Researcher: The target is peptidase C15 pyroglutamyl peptidase I, from Cyanophyceae.

Target sequence: MSIKLLLTSFQTWLPHQVSNSSDDLLEIIESKHDLFDGLFVLRKLPVNTQIASDRVIETIKVIQPQGIICCGMAESRELLTIESQAICGDSCMVTPVNLNSILDKLFYTKISHDAGKFVCEGLYYQILNYLENQNLNIPCIFVHVPLLNYHNREKIEQDFITIISCMQSNCVDLIATKNPQKIEPI

Starting minibinder: QTAKEALDEVDSEEAEPFMNDAQDLYKRRRAGEVDAAEVEREFRQIAEKHPEMADFLPAVARELGLSADELYSDENFDAVQRELWRLIGPDY

Here is the predicted structure of the unmutated complex.
């Protein structure tokens, strides 16, 4: 039996956007659902930190996933990026997932340490904070998805599928120490 | 101080409500629900409502070559909103 993974995407925000690349990627993954057992997809979250985090947390309570991959769009980036941390004021939440162990299997992905100044950082922080406060040892990462085009789509899909596979495997070696250290903002 | 530097001093919890208010005004202007004078008045009210952005908006004006009054004008509204989007919201 595959473990339960919760995947999330955002809806469009700006008038010029036809679609959100995070949601475009999840649509592709859903079309390939025969390759993945145990995926739960919460698509097109509102671009509002409180509303989005409330819906993700409610879903966590209902399905009790063993892993979480939140996805957002990155117009400013060329590669798939996995976020290491989220900052709120003087507080920093760091994913317990060993991102380097995942990165070793990827070809079109980098680790990022700056999730931006908008809803992606807000959501990531709220989910990581919720998991810590509830003492839930659930691997959770945030993935920024660049705009998809003819040249990068297949490479990004392949790396994202690998990320899913890493998260579906027994994730003990993906989790850092049980007592995660909060990293002060740089 | 650049707009980027001013933005670095602001948390996402502070920037998001400002962007929500600005986006709402933009949508209402595009829908014809506000006129040129109303846009200027409402954008000034949004700036006043979000004092945490007080260093950011003047920096945006300087980078666009706009005076403080021109920043809030209907004439420049679309250009200013696009710059706000480019600075705050390219990644989410």
């Amino acid at each position: 039996m595959s473990i339960k993974l919760l995947l999330t995407s955002f809806q469009t925000w700006l008038p010029h956007q036809v679609s959100n690349s995070s949601d475009d990627l999840l649509e592709i993954i859903e079309s390939k659902h025969d390759l993945f057992d145990g995926l739960f997809v919460l698509r097109k979250l509102p671009v509002n930190t409180q509303i989005a985090s409330d819906r993700v947390i409610e879903t966590i309570k209902v399905i009790q996933p063993q892993g979480i991959i939140c996805c957002g769009m990155a117009e400013s980036r060329e590669l798939l990026t996995i976020e290491s941390q989220a900052i709120c004021g003087d507080s920093c939440m760091v994913t317990p997932v060993n991102l380097n162990s995942i990165l070793d299997k990827l070809f079109y992905t980098k680790i990022s340490h700056d999730a931006g100044k908008f809803v992606c950082e807000g959501l990531y922080y709220q989910i990581l904070n919720y998991l810590e406060n509830q003492n839930l040892n659930i691997p959770c990462i945030f993935v920024h998805v660049p705009l998809l085009n003819y040249h990068n789509r297949e490479k990004i899909e392949q790396d994202f599928i690998t990320i899913i596979s890493c998260m579906q495997s027994n994730c003990v070696d993906l989790i850092a120490t049980k007592n995660p250290q909060k990293i002060e903002p740089i | 101080q650049t707009a980027k530097e001013a933005l670095d001093e602001v948390d996402s919890e502070e920037a998001e409500p400002f962007m929500n208010d600005a986006q709402d005004l933009y949508k209402r202007r595009r829908a014809g629900e506000v006129d040129a004078a109303e846009v200027e008045r409402e954008f000034r009210q949004i700036a006043e409502k979000h004092p945490e952005m007080a260093d950011f908006l003047p920096a945006v004006a300087r980078e666009l070559g706009l005076s403080a009054d021109e920043l809030y004008s209907d004439e420049n509204f679309d250009a200013v909103q696009r710059e706000l989007w480019r600075l705050i919201g390219p990644d989410y």

Modeller: Every structure and binding effect we discuss is a computational prediction, not a measurement.

Researcher: Were the binder to carry S12M+W85I, how would it fare against the starting design, our first baseline?

Modeller: Likely far worse, so the baseline stays. The binder's Ser12 rests against target Lys117, and its Trp85, in helix 6, against target Trp13, Leu14 and Pro15. The variant cannot be reliably placed on the target. Losing the broad tryptophan ring may matter, but either swap could be responsible.

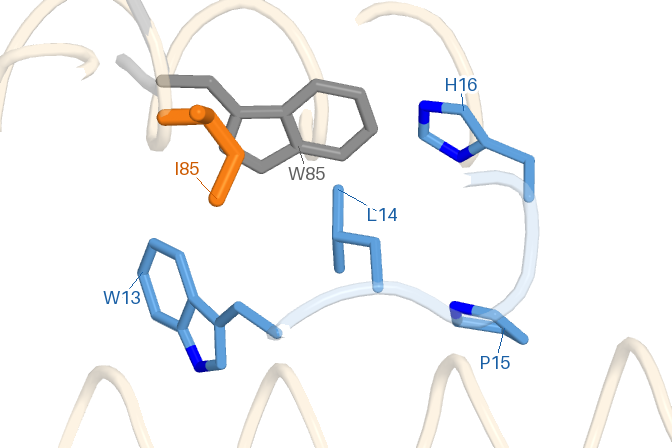
W85I near target Trp13, Leu14 and Pro15, with the old side chain gray, the new one orange and target residues blue. The close-ups each come from a single predicted structure, whose polar contacts are dashed; some don't hold up in repeat predictions, and the text doesn't count them.

Researcher: Tighter or looser binding after Y92W?

Modeller: Looser, by prediction, so tyrosine stays. The binder's terminal Tyr92 hydrogen-bonds to target Gln17 and Asn20 and the backbones of Gln11 and Trp13. Tryptophan occupies the same pocket and keeps a backbone bond with target Met73, but loses those other bonds. Its bulkier ring, lacking a hydroxyl, probably matches the pocket's polar groups less well.

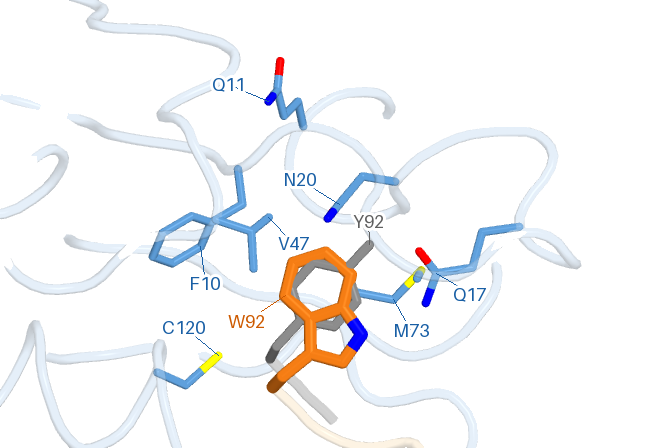
Y92W among target Phe10, Gln11, Gln17, Asn20, Val47 and Met73.

Researcher: Can the V10Q variant out-bind the baseline?

Modeller: No, it is predicted to fall short and is dropped. The binder's loop residue Val10 bonds through its backbone to target Lys117, whereas glutamine makes no lasting contact. Binder Met19 also loses target Phe118. Valine may help indirectly, by shaping the loop.

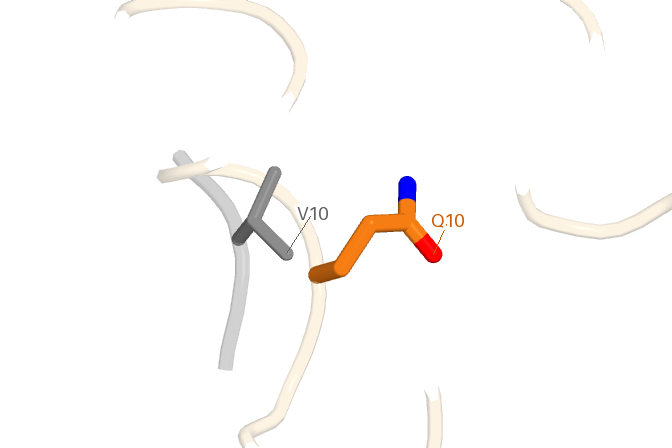
V10Q on the binder, with no target residue close enough to be drawn.

Researcher: Is the effect of D91E on affinity positive, negative, or null?

Modeller: About null in the prediction, so the binder keeps Asp91. In this tail position, glutamate preserves the salt bridge to target Arg77 and a hydrogen bond to Ser76, while losing bonds to the target's Glu75 and Ser76 backbones. Retaining the charge may be what makes the extra length tolerable.

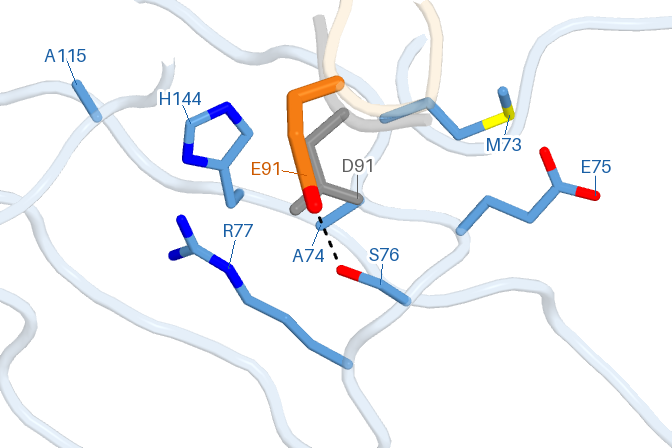
D91E beside target Ala74, Glu75, Ser76, Arg77 and His144.

Researcher: How would a binder carrying G89A fare relative to the baseline?

Modeller: Likely better, and it becomes the baseline. The binder's Gly89 only grazes target Trp13 and Phe118, while alanine settles against Phe118, as does binder Tyr92 now. A methyl group suits that aromatic surface and may also steady the tail.

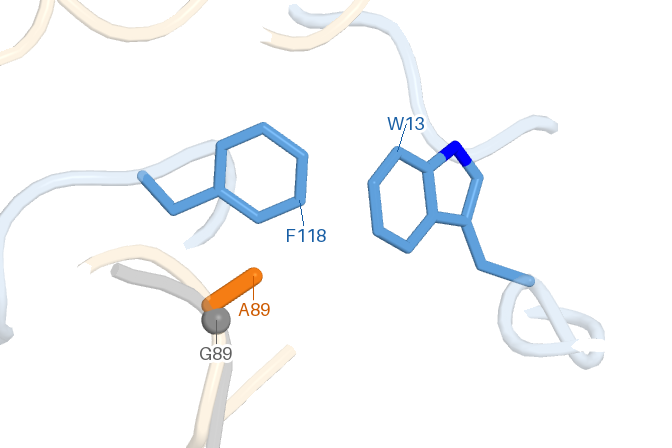
G89A beside target Trp13 and Phe118.

Researcher: Does Q23H make binding tighter or looser?

Modeller: Tighter, as modelled, and the swap is carried forward. The binder's Gln23, in helix 2, already touches target Trp13 and bonds to its backbone. Histidine does both and adds another hydrogen bond to Trp13. A rigid, polar ring plausibly fits the tryptophan better than a flexible amide.

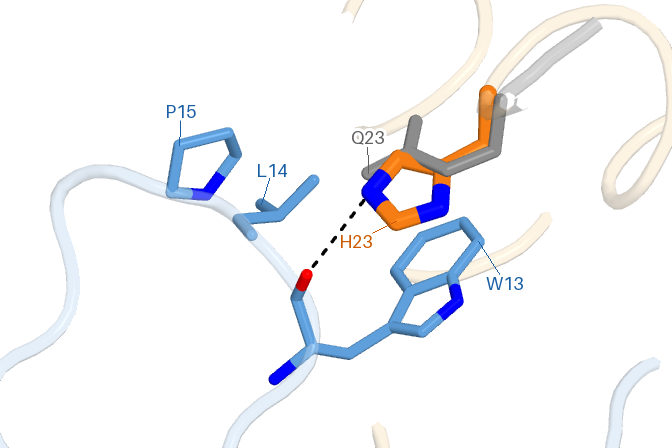
Q23H near target Trp13, Leu14 and Pro15.

Researcher: Can E13F+N20Q out-bind that baseline?

Modeller: Yes, it is predicted to, and both helix 2 swaps are kept. Where binder Glu13 touches only target Cys88, phenylalanine also reaches Thr49, Gly122, Tyr125 and Gln126, an uncharged patch that seems suited to a flat ring. Binder Asn20 hardly reaches the target, but the longer glutamine bonds to the backbone of target Val47. Binder Ser12 also gains bonds to target Gly116 and Glu121. This variant alone cannot divide the credit between the swaps.

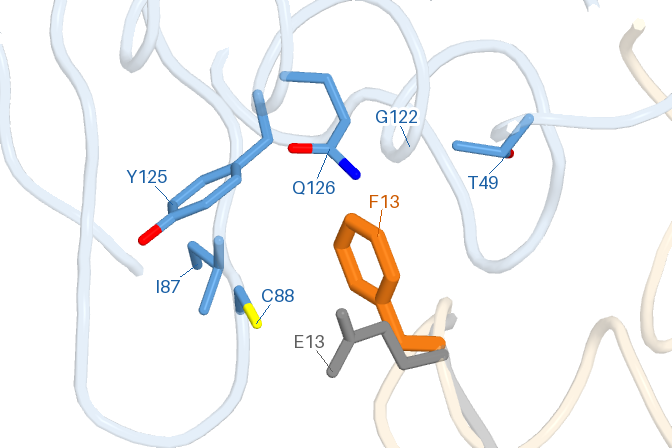
E13F among target Thr49, Cys88, Gly122, Tyr125 and Gln126.

Researcher: Is H23R positive, negative, or null for affinity?

Modeller: Roughly null, as computed, so histidine remains. Arginine still lies against target Trp13 and bonds to its backbone, but lacks histidine's additional bond. Binder Gln20 picks up a bond to that tryptophan while binder Asp91 loses its bonds to target Ser76, so gains and losses may cancel.

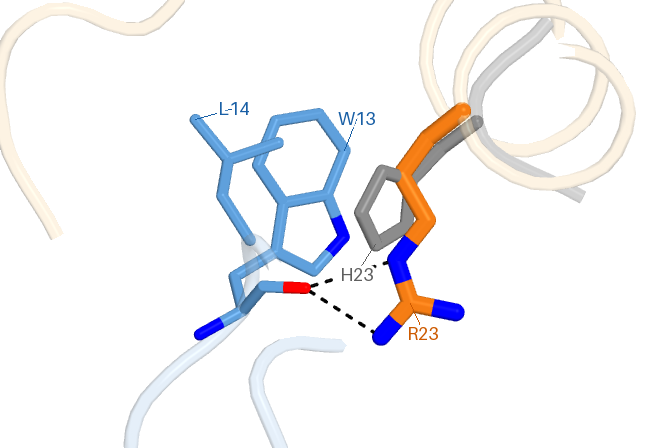
H23R beside target Trp13 and Leu14.

Researcher: Were the binder to carry P90D+Y92W, how would it compare?

Modeller: Likely far worse, and neither swap is kept. Binder Pro90 and Tyr92 pair backbone to backbone with target Glu75 and Met73, respectively, but the variant has no dependable bound arrangement. Y92W is unfavorable alone on the starting design, and removing proline's rigidity may compound that.

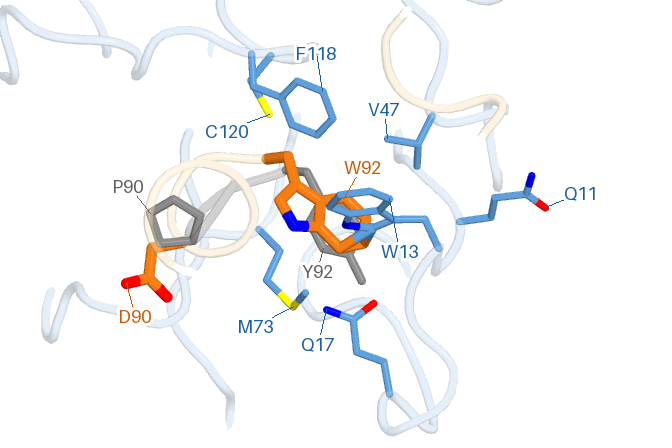
P90D+Y92W with target Gln11, Trp13, Gln17, Val47, Met73 and Phe118.

Researcher: Tighter or looser after D11L?

Modeller: Looser is the prediction, so the baseline holds. The binder's loop residue Asp11 touches target Gly89 and hydrogen-bonds to its backbone. Leucine keeps the touch, but its hydrocarbon side chain cannot make that bond, which probably contributes to the drop. Binder Phe13 also loses target Thr49.

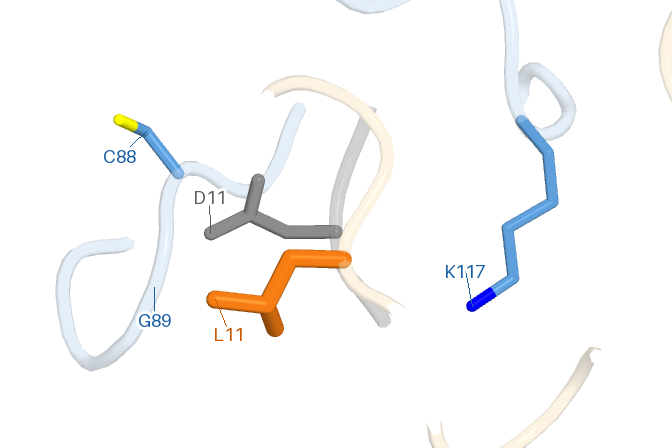
D11L near target Cys88, Gly89 and Lys117.

Researcher: Can the F13L variant bind more tightly than the baseline?

Modeller: No, it is expected to fall far short, so phenylalanine stays. Of the target patch under the ring, leucine retains only Cys88. Neighboring binder residues Asp11 and Ser12 also lose their bonds to the target backbone. Hydrophobicity alone seems insufficient without the ring's breadth and reach.

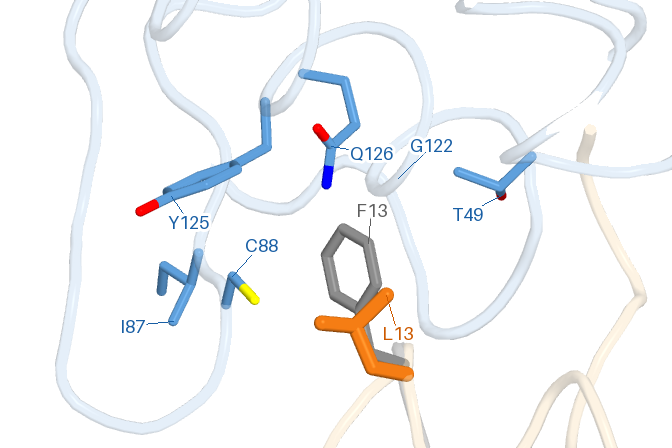
F13L among target Thr49, Cys88, Gly122, Tyr125 and Gln126.

Researcher: Is the effect of I88V+Y92W positive, negative, or null?

Modeller: Negative for predicted affinity, and both swaps are dropped. Binder position 88, in helix 6, only brushes target Lys117 and Phe118 with either side chain. Tryptophan at 92 loses tyrosine's bonds to the target's Trp13 and Leu14 backbones. That echoes Y92W alone, though I88V could contribute.

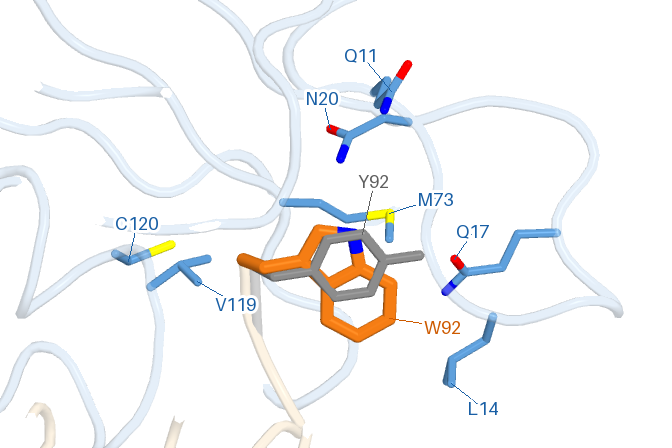
Y92W near target Gln11, Leu14, Gln17, Asn20 and Met73.

Researcher: How would the binder fare with D91I?

Modeller: Likely worse than the baseline, so aspartate remains. Isoleucine lies against target Ala115, Gly116 and His144, giving up the salt bridge with Arg77 and the bonds to Glu75 and Ser76. Since glutamate is tolerated, this suggests that the site favors an acid over nonpolar contact.

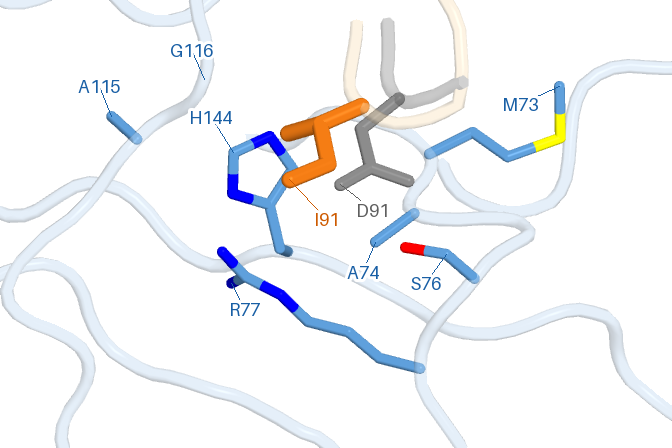
D91I among target Ser76, Arg77, Ala115, Gly116 and His144.

Researcher: Tighter or looser with V10Y+Y26F?

Modeller: Much looser, as modelled, and neither swap is adopted. Binder position 10 keeps its backbone bond to target Lys117. In helix 2, binder Tyr26 leans on target Pro15, but phenylalanine has no stable contact, and binder Trp85 also leaves Pro15. These shifts do not clearly explain so large a drop or show which swap causes it.

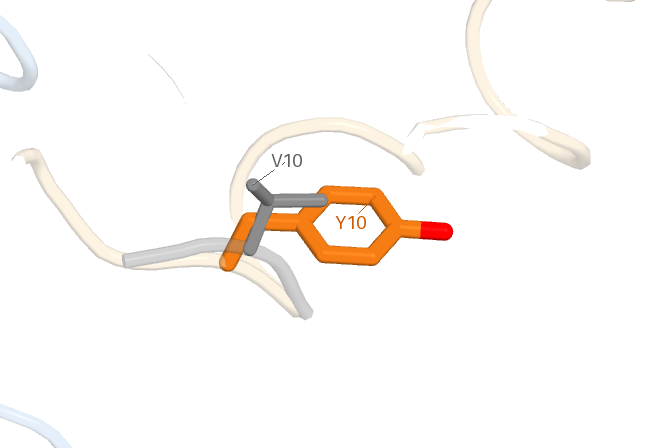
V10Y on the binder, with no target residue near enough to appear.

Researcher: Can P90E out-bind the baseline?

Modeller: No, it falls far short in the prediction, so proline stays. Glutamate touches target Glu75 but loses the backbone bond that binder Pro90 makes there. A more flexible tail and repulsion between the two acids are both plausible causes, and either could apply to P90D too.

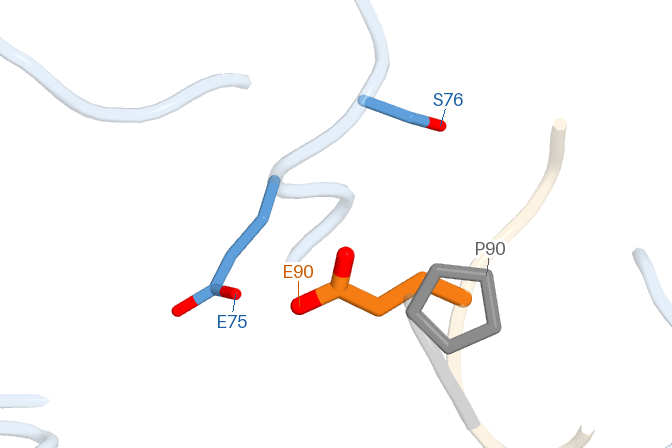
P90E beside target Glu75 and Ser76.

Researcher: Which design is best overall?

Modeller: The one carrying E13F+N20Q+Q23H+G89A. It is predicted to bind far better than the start, with a confidently modelled interface.

Final sequence: QTAKEALDEVDSFEAEPFMQDAHDLYKRRRAGEVDAAEVEREFRQIAEKHPEMADFLPAVARELGLSADELYSDENFDAVQRELWRLIAPDY

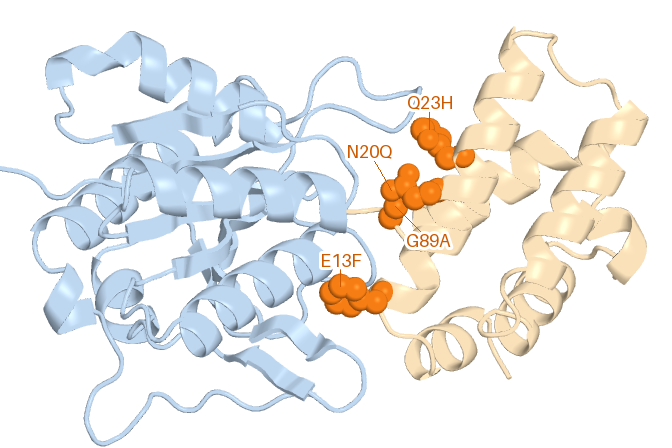
The final complex, with the target pale blue, the binder pale orange and side chains that differ from the start as orange spheres.

Researcher: What does this target want from a binder?

Modeller: In the binder's tail, the predictions favor alanine at 89 against target Phe118, proline at 90, an acid at 91 facing target Arg77, and tyrosine at 92 for both packing and hydrogen bonds.

In helix 2, they favor a broad aromatic ring at 13, and histidine or arginine at 23 beside target Trp13. Binder Gln20 adds a hydrogen bond, though its separate worth is unknown. In the preceding loop, Val10 and Asp11 are preferred. The binder's Leu7, Ser12, Glu16, Met19, Tyr26 and Trp85 also carry the interface, but no variant isolates their roles.

The predictions argue against glutamine at 10, leucine at 11 or 13, glutamate at 90, isoleucine at 91 and tryptophan at 92, and against the pairs S12M+W85I and V10Y+Y26F. Added nonpolar surface seems to help where it extends packing, and to hurt where it displaces a hydrogen bond or salt bridge.